Substitutions in a minibinder against a Streptococcus ATPase

Target, an ATPase from Streptococcus: MKISVKKEAGHYLFSICYSVSASLAESWDLLATDSGFAHWFPQLNIVGNTLVFEMEGFREVMDLLEYRKNEKIAYRWDSATVSFALSQLENQTLITFEERIPEDFGNEFANAQKDMTGWLVQNECIKKFLEGQEPPVCQPLQEKWRTFLELELEGL

Starting minibinder: MRRLDLDPRDVRLVRDGDELLLESGDDVYRVEHQPGKGLVVFSPDDEPLAAFTELEFVFMLAEAARHR

Here is the predicted structure of the unmutated complex.
């Protein structure tokens, strides 16, 4: 995966880019439908023009900002915004995840770096699924990406 | 803030009336979902012990479920 973090007007501009052997339609179905969410982010569902994040005991409704089949889904993620863009690259699908997240997202303990780490883990899960691979073990993967982002953010 | 030692294999989120609870082994903590701040875990004295992003919490629950 190609990873980029930049600063912009009090925000981090965060991107993760990778190619998968799955078709555009398969990739869209995983990333942007309720049946697809069940494989990598089962707490998410699309309801009308909203994205609903739900688990036992609470429910959060977020704006669905863009929804263009086989091209782009974008939505609010608390005070951040996230998007997945798809394009055809020869016989592969190019997936570009972007997050625009405030530098002061959350608090000292549940902060922007930890949110970006979570999206790195999720995108690795997405990539493995679309390549027909077993899902990764989350805890070692979180530590790997947390350490990586710690160094990247120090450079900014 | 005091660090929270959870059993990563035995974690669940439970609604009890108006309270949201985090259970781990025999321990029970009150939790608040605070938009923009994630999930905050409190001691019995209402001191904040820990905070998790929503994604961290998702991964923690998924890990516990895999080990049941």
């Amino acid at each position: 995966m190609k990873i980029s973090v930049k600063k912009e007007a009090g925000h981090y501009l965060f991107s993760i880019c990778y190619s998968v052997s799955a078709s555009l339609a398969e990739s869209w179905d995983l990333l942007a439908t309720d049946s697809g969410f069940a494989h990598w982010f089962p707490q998410l569902n699309i309801v009308g023009n909203t994205l609903v994040f739900e688990m036992e005991g609470f429910r959060e409704v977020m704006d669905l900002l863009e929804y263009r089949k086989n091209e782009k889904i974008a939505y609010r993620w608390d005070s951040a915004t996230v998007s997945f863009a798809l394009s055809q690259l020869e016989n592969q699908t190019l997936i570009t995840f972007e997050e625009r997240i405030p530098e002061d997202f959350g608090n000292e303990f549940a902060n922007a770096q930890k949110d970006m780490t979570g999206w790195l883990v999720q995108n690795e899960c997405i990539k493995k699924f679309l390549e027909g691979q077993e899902p990764p073990v989350c805890q070692p993967l979180q530590e790997k990406w947390r350490t990586f982002l710690e160094l990247e953010l120090e450079g900014l | 803030m005091r660090r929270l030692d959870l059993d990563p294999r035995d974690v669940r989120l439970v609604r009890d009336g108006d309270e949201l609870l985090l259970e781990s082994g025999d321990d029970v903590y009150r939790v608040e979902h605070q938009p923009g701040k994630g999930l905050v875990v409190f001691s019995p004295d209402d001191e904040p012990l820990a905070a998790f992003t929503e994604l961290e919490f998702v991964f923690m629950l998924a890990e516990a479920a895999r080990h049941r």

All structures here are computed models of the complex, and all outcomes are predictions drawn from them rather than measurements.

1. With L55K+F57R+R66K, the modelled interface deteriorated sharply from the starting design, and the binder could not be placed reliably. In the binder's helix, L55 had rested against target F41, W77, G118 and W119, and F57 against target M55, while R66 only grazed the target. Putting positive charges into two hydrophobic contacts probably did the damage.

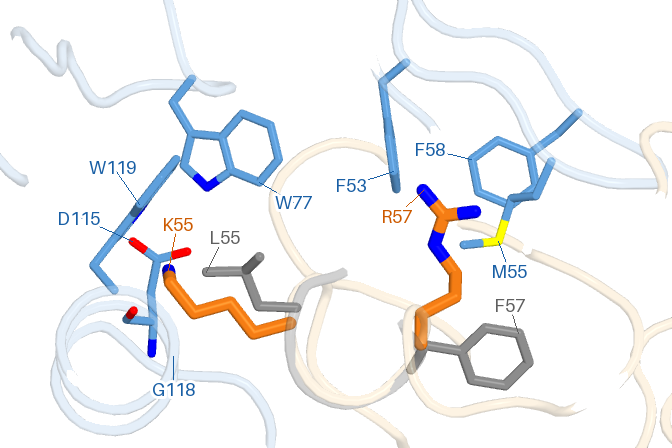
L55K+F57R overlaid on the earlier pose near target M55, W77 and W119, with old side chains gray, new ones orange and target residues blue. Each close-up shows one of several predicted models, with close polar atoms joined by dashes; the text goes by what most predictions agree on, which may be fewer bonds.

2. E54F+L55M greatly improved the modelled interface and became the current lead. Binder E54 had touched target F53 but sat near the like charge of target E60. Phenylalanine removed that repulsion and packed against target F53, F58, W77 and D78, a largely aromatic patch suited to a nonpolar ring. The flexible M55 kept leucine's partners and added target Q122. Elsewhere, hydrogen bonds to target E56 and D78 appeared, and one to N107 was lost. Both substitutions were carried forward, their separate contributions unknown.

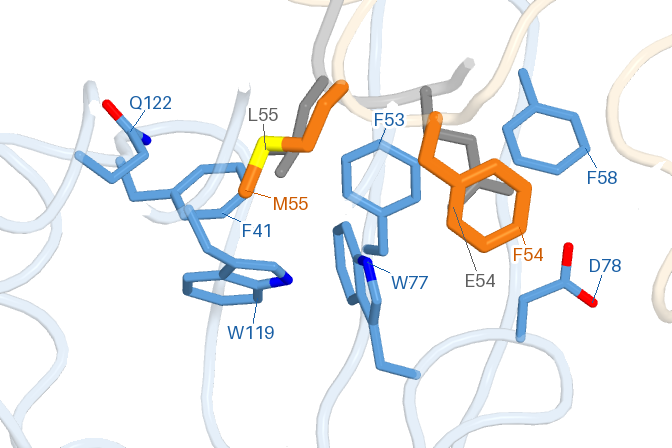
E54F+L55M among target F41, F53, F58, W77 and Q122.

3. F52K+T53D made the modelled interface deteriorate severely, leaving no dependable pose. Just before the binder's helix, F52 had skimmed target A110, and T53 had lain against target K114 and D115. Aspartate might pair with K114, but it could also be repelled by D115, and losing the ring at 52 may have unsettled the binder's fold.

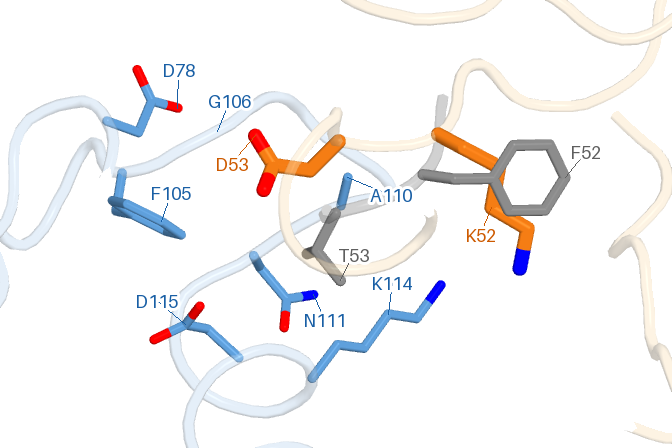
F52K+T53D near target A110, K114 and D115.

4. P48E+A51S left the modelled interface about level, and the current lead stayed. Binder P48, in a loop, had brushed target F109, and A51, on the following strand, had packed against it. Both new side chains hydrogen-bonded to target N107, and S51 also to the backbone of target A110. These bonds may merely have repaid the cost of taking polar groups out of water.

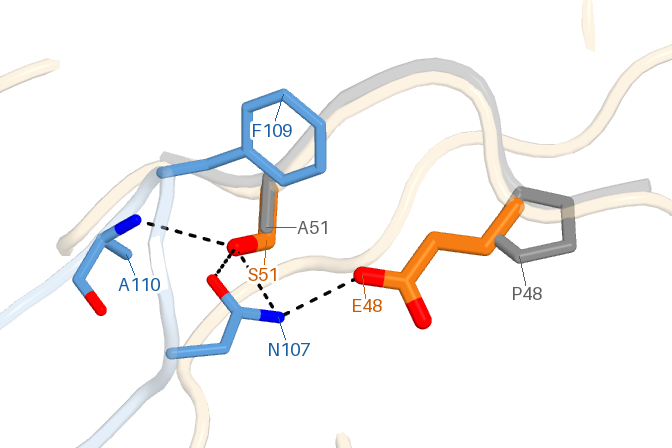
P48E+A51S beside target N107, F109 and A110.

5. The modelled interface deteriorated markedly with A51S+T53P+M55P, and the binder's position became uncertain. Serine had been tolerated in candidate 4, so suspicion fell on the prolines. They replaced binder residues touching target K114 and D115 and the pocket around target W77 and W119. Proline lacks methionine's reach and restricts the backbone, which may have distorted the start of the helix.

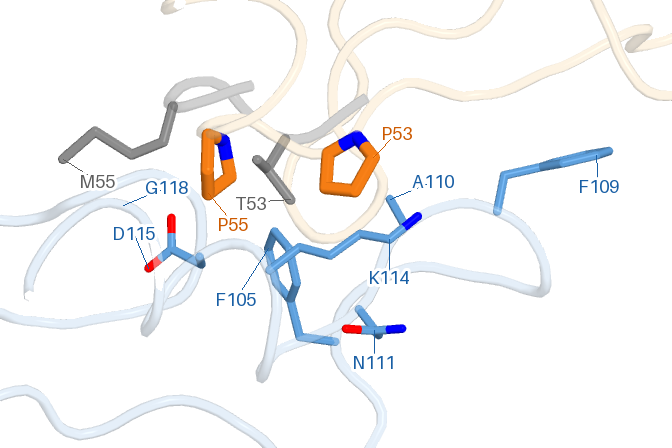
T53P+M55P overlaid on the earlier pose near target K114, D115 and G118.

6. L20Q+F54S caused a large deterioration in the modelled interface, with no trustworthy placement. Binder L20, on the second strand, had covered target G57 and F58, and binder F54 had also leaned on F58. Polar glutamine and small serine presumably left this aromatic surface without its nonpolar partners.

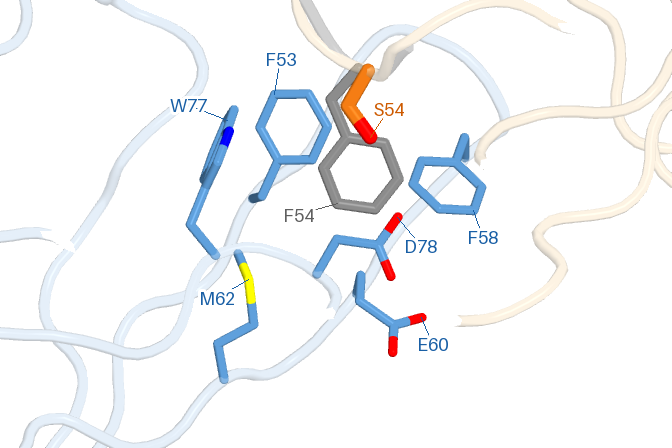
F54S overlaid on the earlier pose among target F53, F58 and W77.

7. After G36F+K37V, the modelled interface deteriorated steeply and no convincing complex emerged. Binder G36 had used its loop backbone to hydrogen-bond with target D78 and G106, and K37 had rested on G106. Glycine permits tight turns and close approach, so a bulky ring followed by a branched valine may have disrupted that geometry.

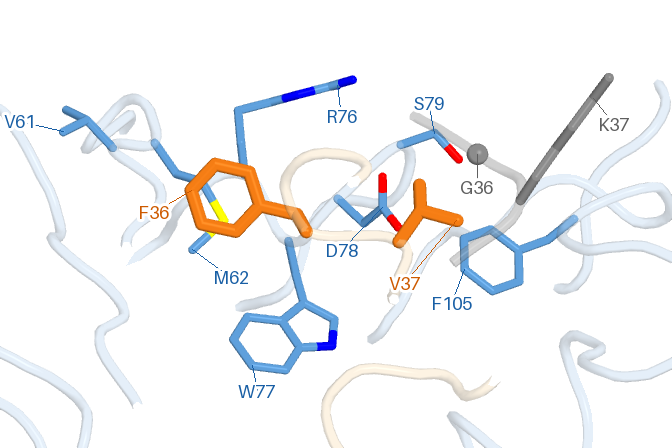
G36F+K37V overlaid on the earlier pose near target W77, D78 and F105.

8. For K37I+T53I+E63K, the modelled interface deteriorated heavily, and the pose was unresolved. Isoleucines replaced polar binder residues beside target G106, K114 and D115, while the charge reversed at a helix position scarcely reaching target Q139. Hydrophobic bulk may be ill suited to this polar edge, though no single substitution could be blamed.

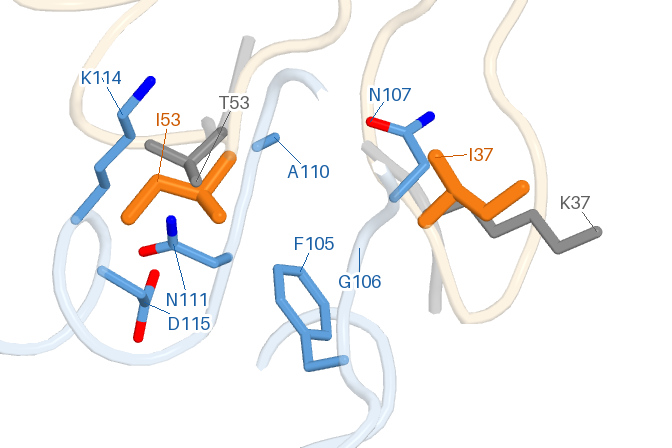
K37I+T53I overlaid on the earlier pose near target G106, K114 and D115.

9. G38W+M55I brought a severe deterioration of the modelled interface, with no reliable fit. Binder G38, on the fourth strand, had lain just within reach of target D78 and F105, where tryptophan may have lacked room. Isoleucine kept binder position 55 hydrophobic, but it branches nearer the backbone than leucine and may have fitted the pocket less well than either earlier occupant.

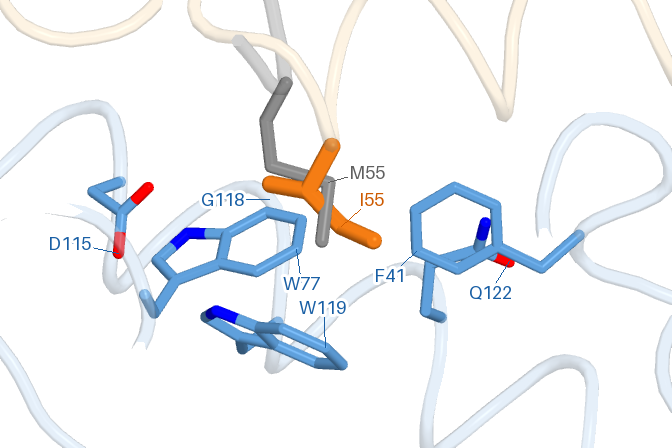
M55I among target F41, W77, W119 and Q122.

10. The modelled interface deteriorated greatly under T53D+R68Y, and the binder found no clear position. Tyrosine could not preserve the salt bridge from the binder's terminal R68 to target E56, and aspartate again replaced the threonine beside target D115. Together with candidate 3, this cast doubt on an acid at 53, although T53D was never tested alone.

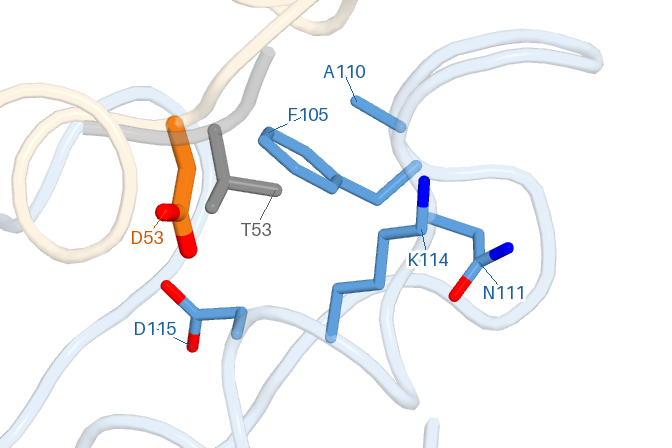
T53D near target A110, K114 and D115.

11. With P48E+F54E+M55P, the modelled interface deteriorated sharply and lacked a credible pose. P48E had been tolerated in candidate 4, making the helix substitutions the likelier cause. Binder position 54 lost its ring and regained the charge that had sat near target E60, while proline removed the long side chain that had reached target W119 and Q122.

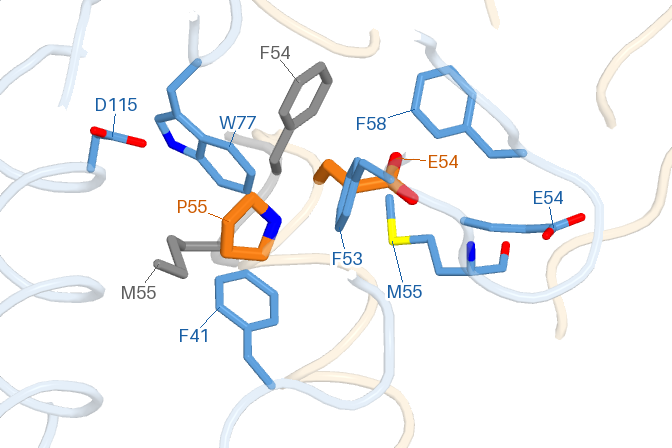
F54E+M55P overlaid on the earlier pose near target F41, F53, F58 and W77.

12. R15E+E56D made the modelled interface deteriorate greatly. On the binder's first strand, E15 still touched target G57 but lost arginine's hydrogen bond to its backbone, plausibly because a carboxylate cannot donate one. The shorter binder D56 kept the salt bridge to target K114. Binder L13 also lost its backbone bond to target E56, and L61 its packing on target M55 and E56, suggesting a looser hold on that whole stretch.

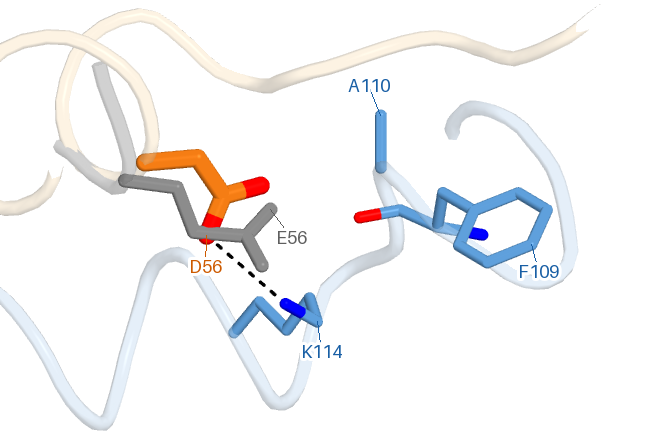
Binder E56D beside target F109, A110 and K114.

13. A51W+F52V led to a major deterioration in the modelled interface, leaving the placement in doubt. The binder's small A51 had fitted against target F109, and serine had been accommodated there, so tryptophan was perhaps too large. Valine at 52 also removed a ring that may have supported the binder's own structure.

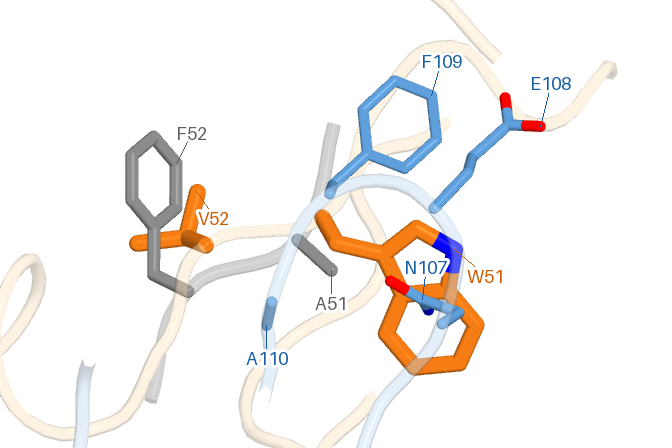
A51W+F52V overlaid on the earlier pose near target N107, F109 and A110.

14. When the binder's helix carried E56L+L61H, the modelled interface deteriorated badly, with no well-defined pose. Leucine could not replace glutamate's salt bridge to target K114. Histidine, more polar than the leucine it replaced, was probably a poorer partner for target M55. Either loss could have mattered.

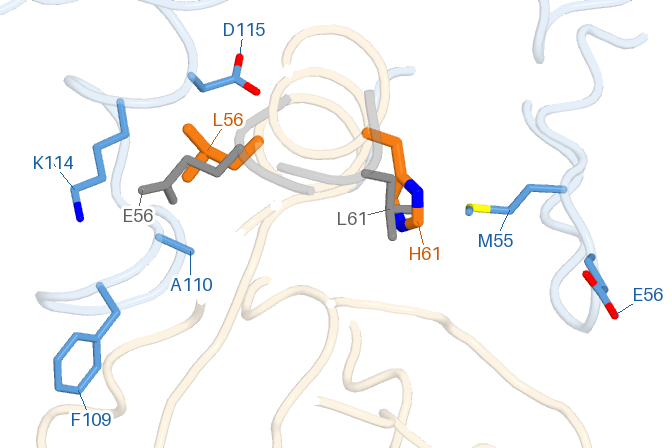
Binder E56L+L61H near target M55, E56 and K114.

15. P48E+A51S+F52Y improved the modelled interface, and all three substitutions entered the current lead. As in candidate 4, binder E48 and S51 exchanged contact with target F109 for hydrogen bonds to target N107, and S51 also bonded to the backbone of target A110. Since that pair alone had changed little, F52Y apparently made the difference in this setting. Yet tyrosine only skimmed A110, as phenylalanine had, so the contacts did not explain the gain.

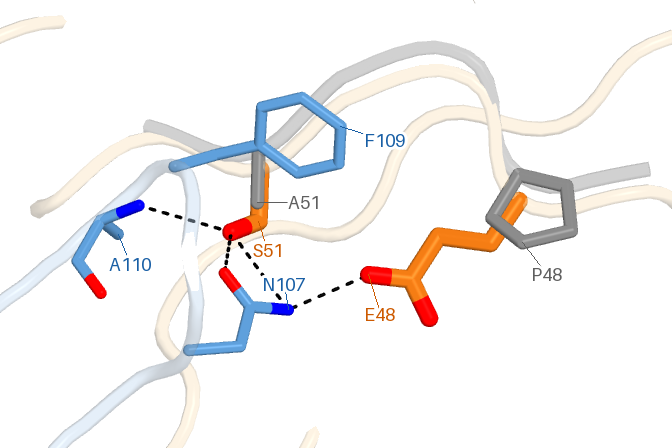
P48E+A51S beside target N107, F109 and A110.

16. Against this new lead, F54Y+M55P made the modelled interface deteriorate severely, and no dependable complex was predicted. Tyrosine kept a ring at binder position 54 but added a hydroxyl that the patch around target F53, F58 and W77 might not accommodate. Proline at 55 was the stronger suspect, since every candidate carrying it fared poorly, though always alongside other substitutions.

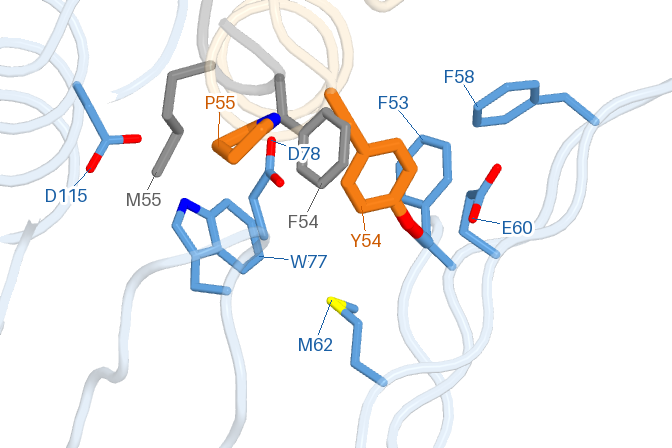
F54Y+M55P among target F53, F58, W77 and D78.

The best design overall was candidate 15, which carried P48E+A51S+F52Y+E54F+L55M and had a confidently modelled interface, greatly improved over the start.

Final sequence: MRRLDLDPRDVRLVRDGDELLLESGDDVYRVEHQPGKGLVVFSPDDEELASYTFMEFVFMLAEAARHR

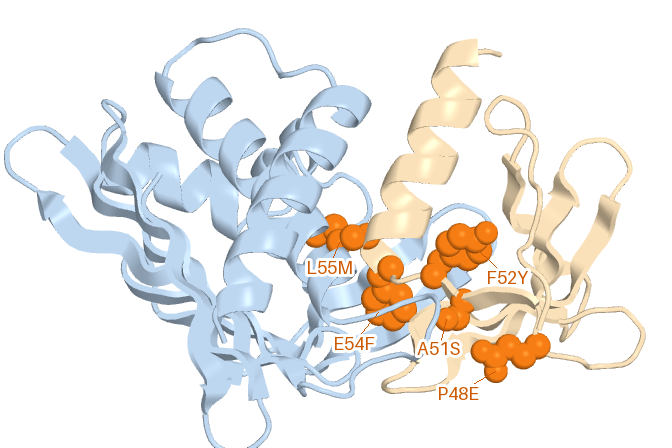
The final complex, with the target pale blue, the binder pale orange and side chains differing from the start as orange spheres.

The predictions favored a hydrophobic center on the binder's helix: phenylalanine at 54 against target F53, F58 and W77, and a flexible nonpolar side chain such as methionine at 55 against target F41, W77 and W119. Binder L20, F57, V58, F59 and L61 extended this nonpolar surface.

Around it, the models favored matched polar contacts: binder R15 to the backbone of target G57, the backbone of binder G36 to target D78 and G106, binder E56 to target K114, and binder R68 to target E56. Binder E48 and S51 bonded to target N107, but brought a gain only when joined by Y52.

The predictions disfavored candidates with charge or proline at binder position 55, an acidic or small polar residue at 54, bulky rings at 36, 38 or 51, or a replacement for T53. Because these substitutions all came in combinations, each warning remained an inference.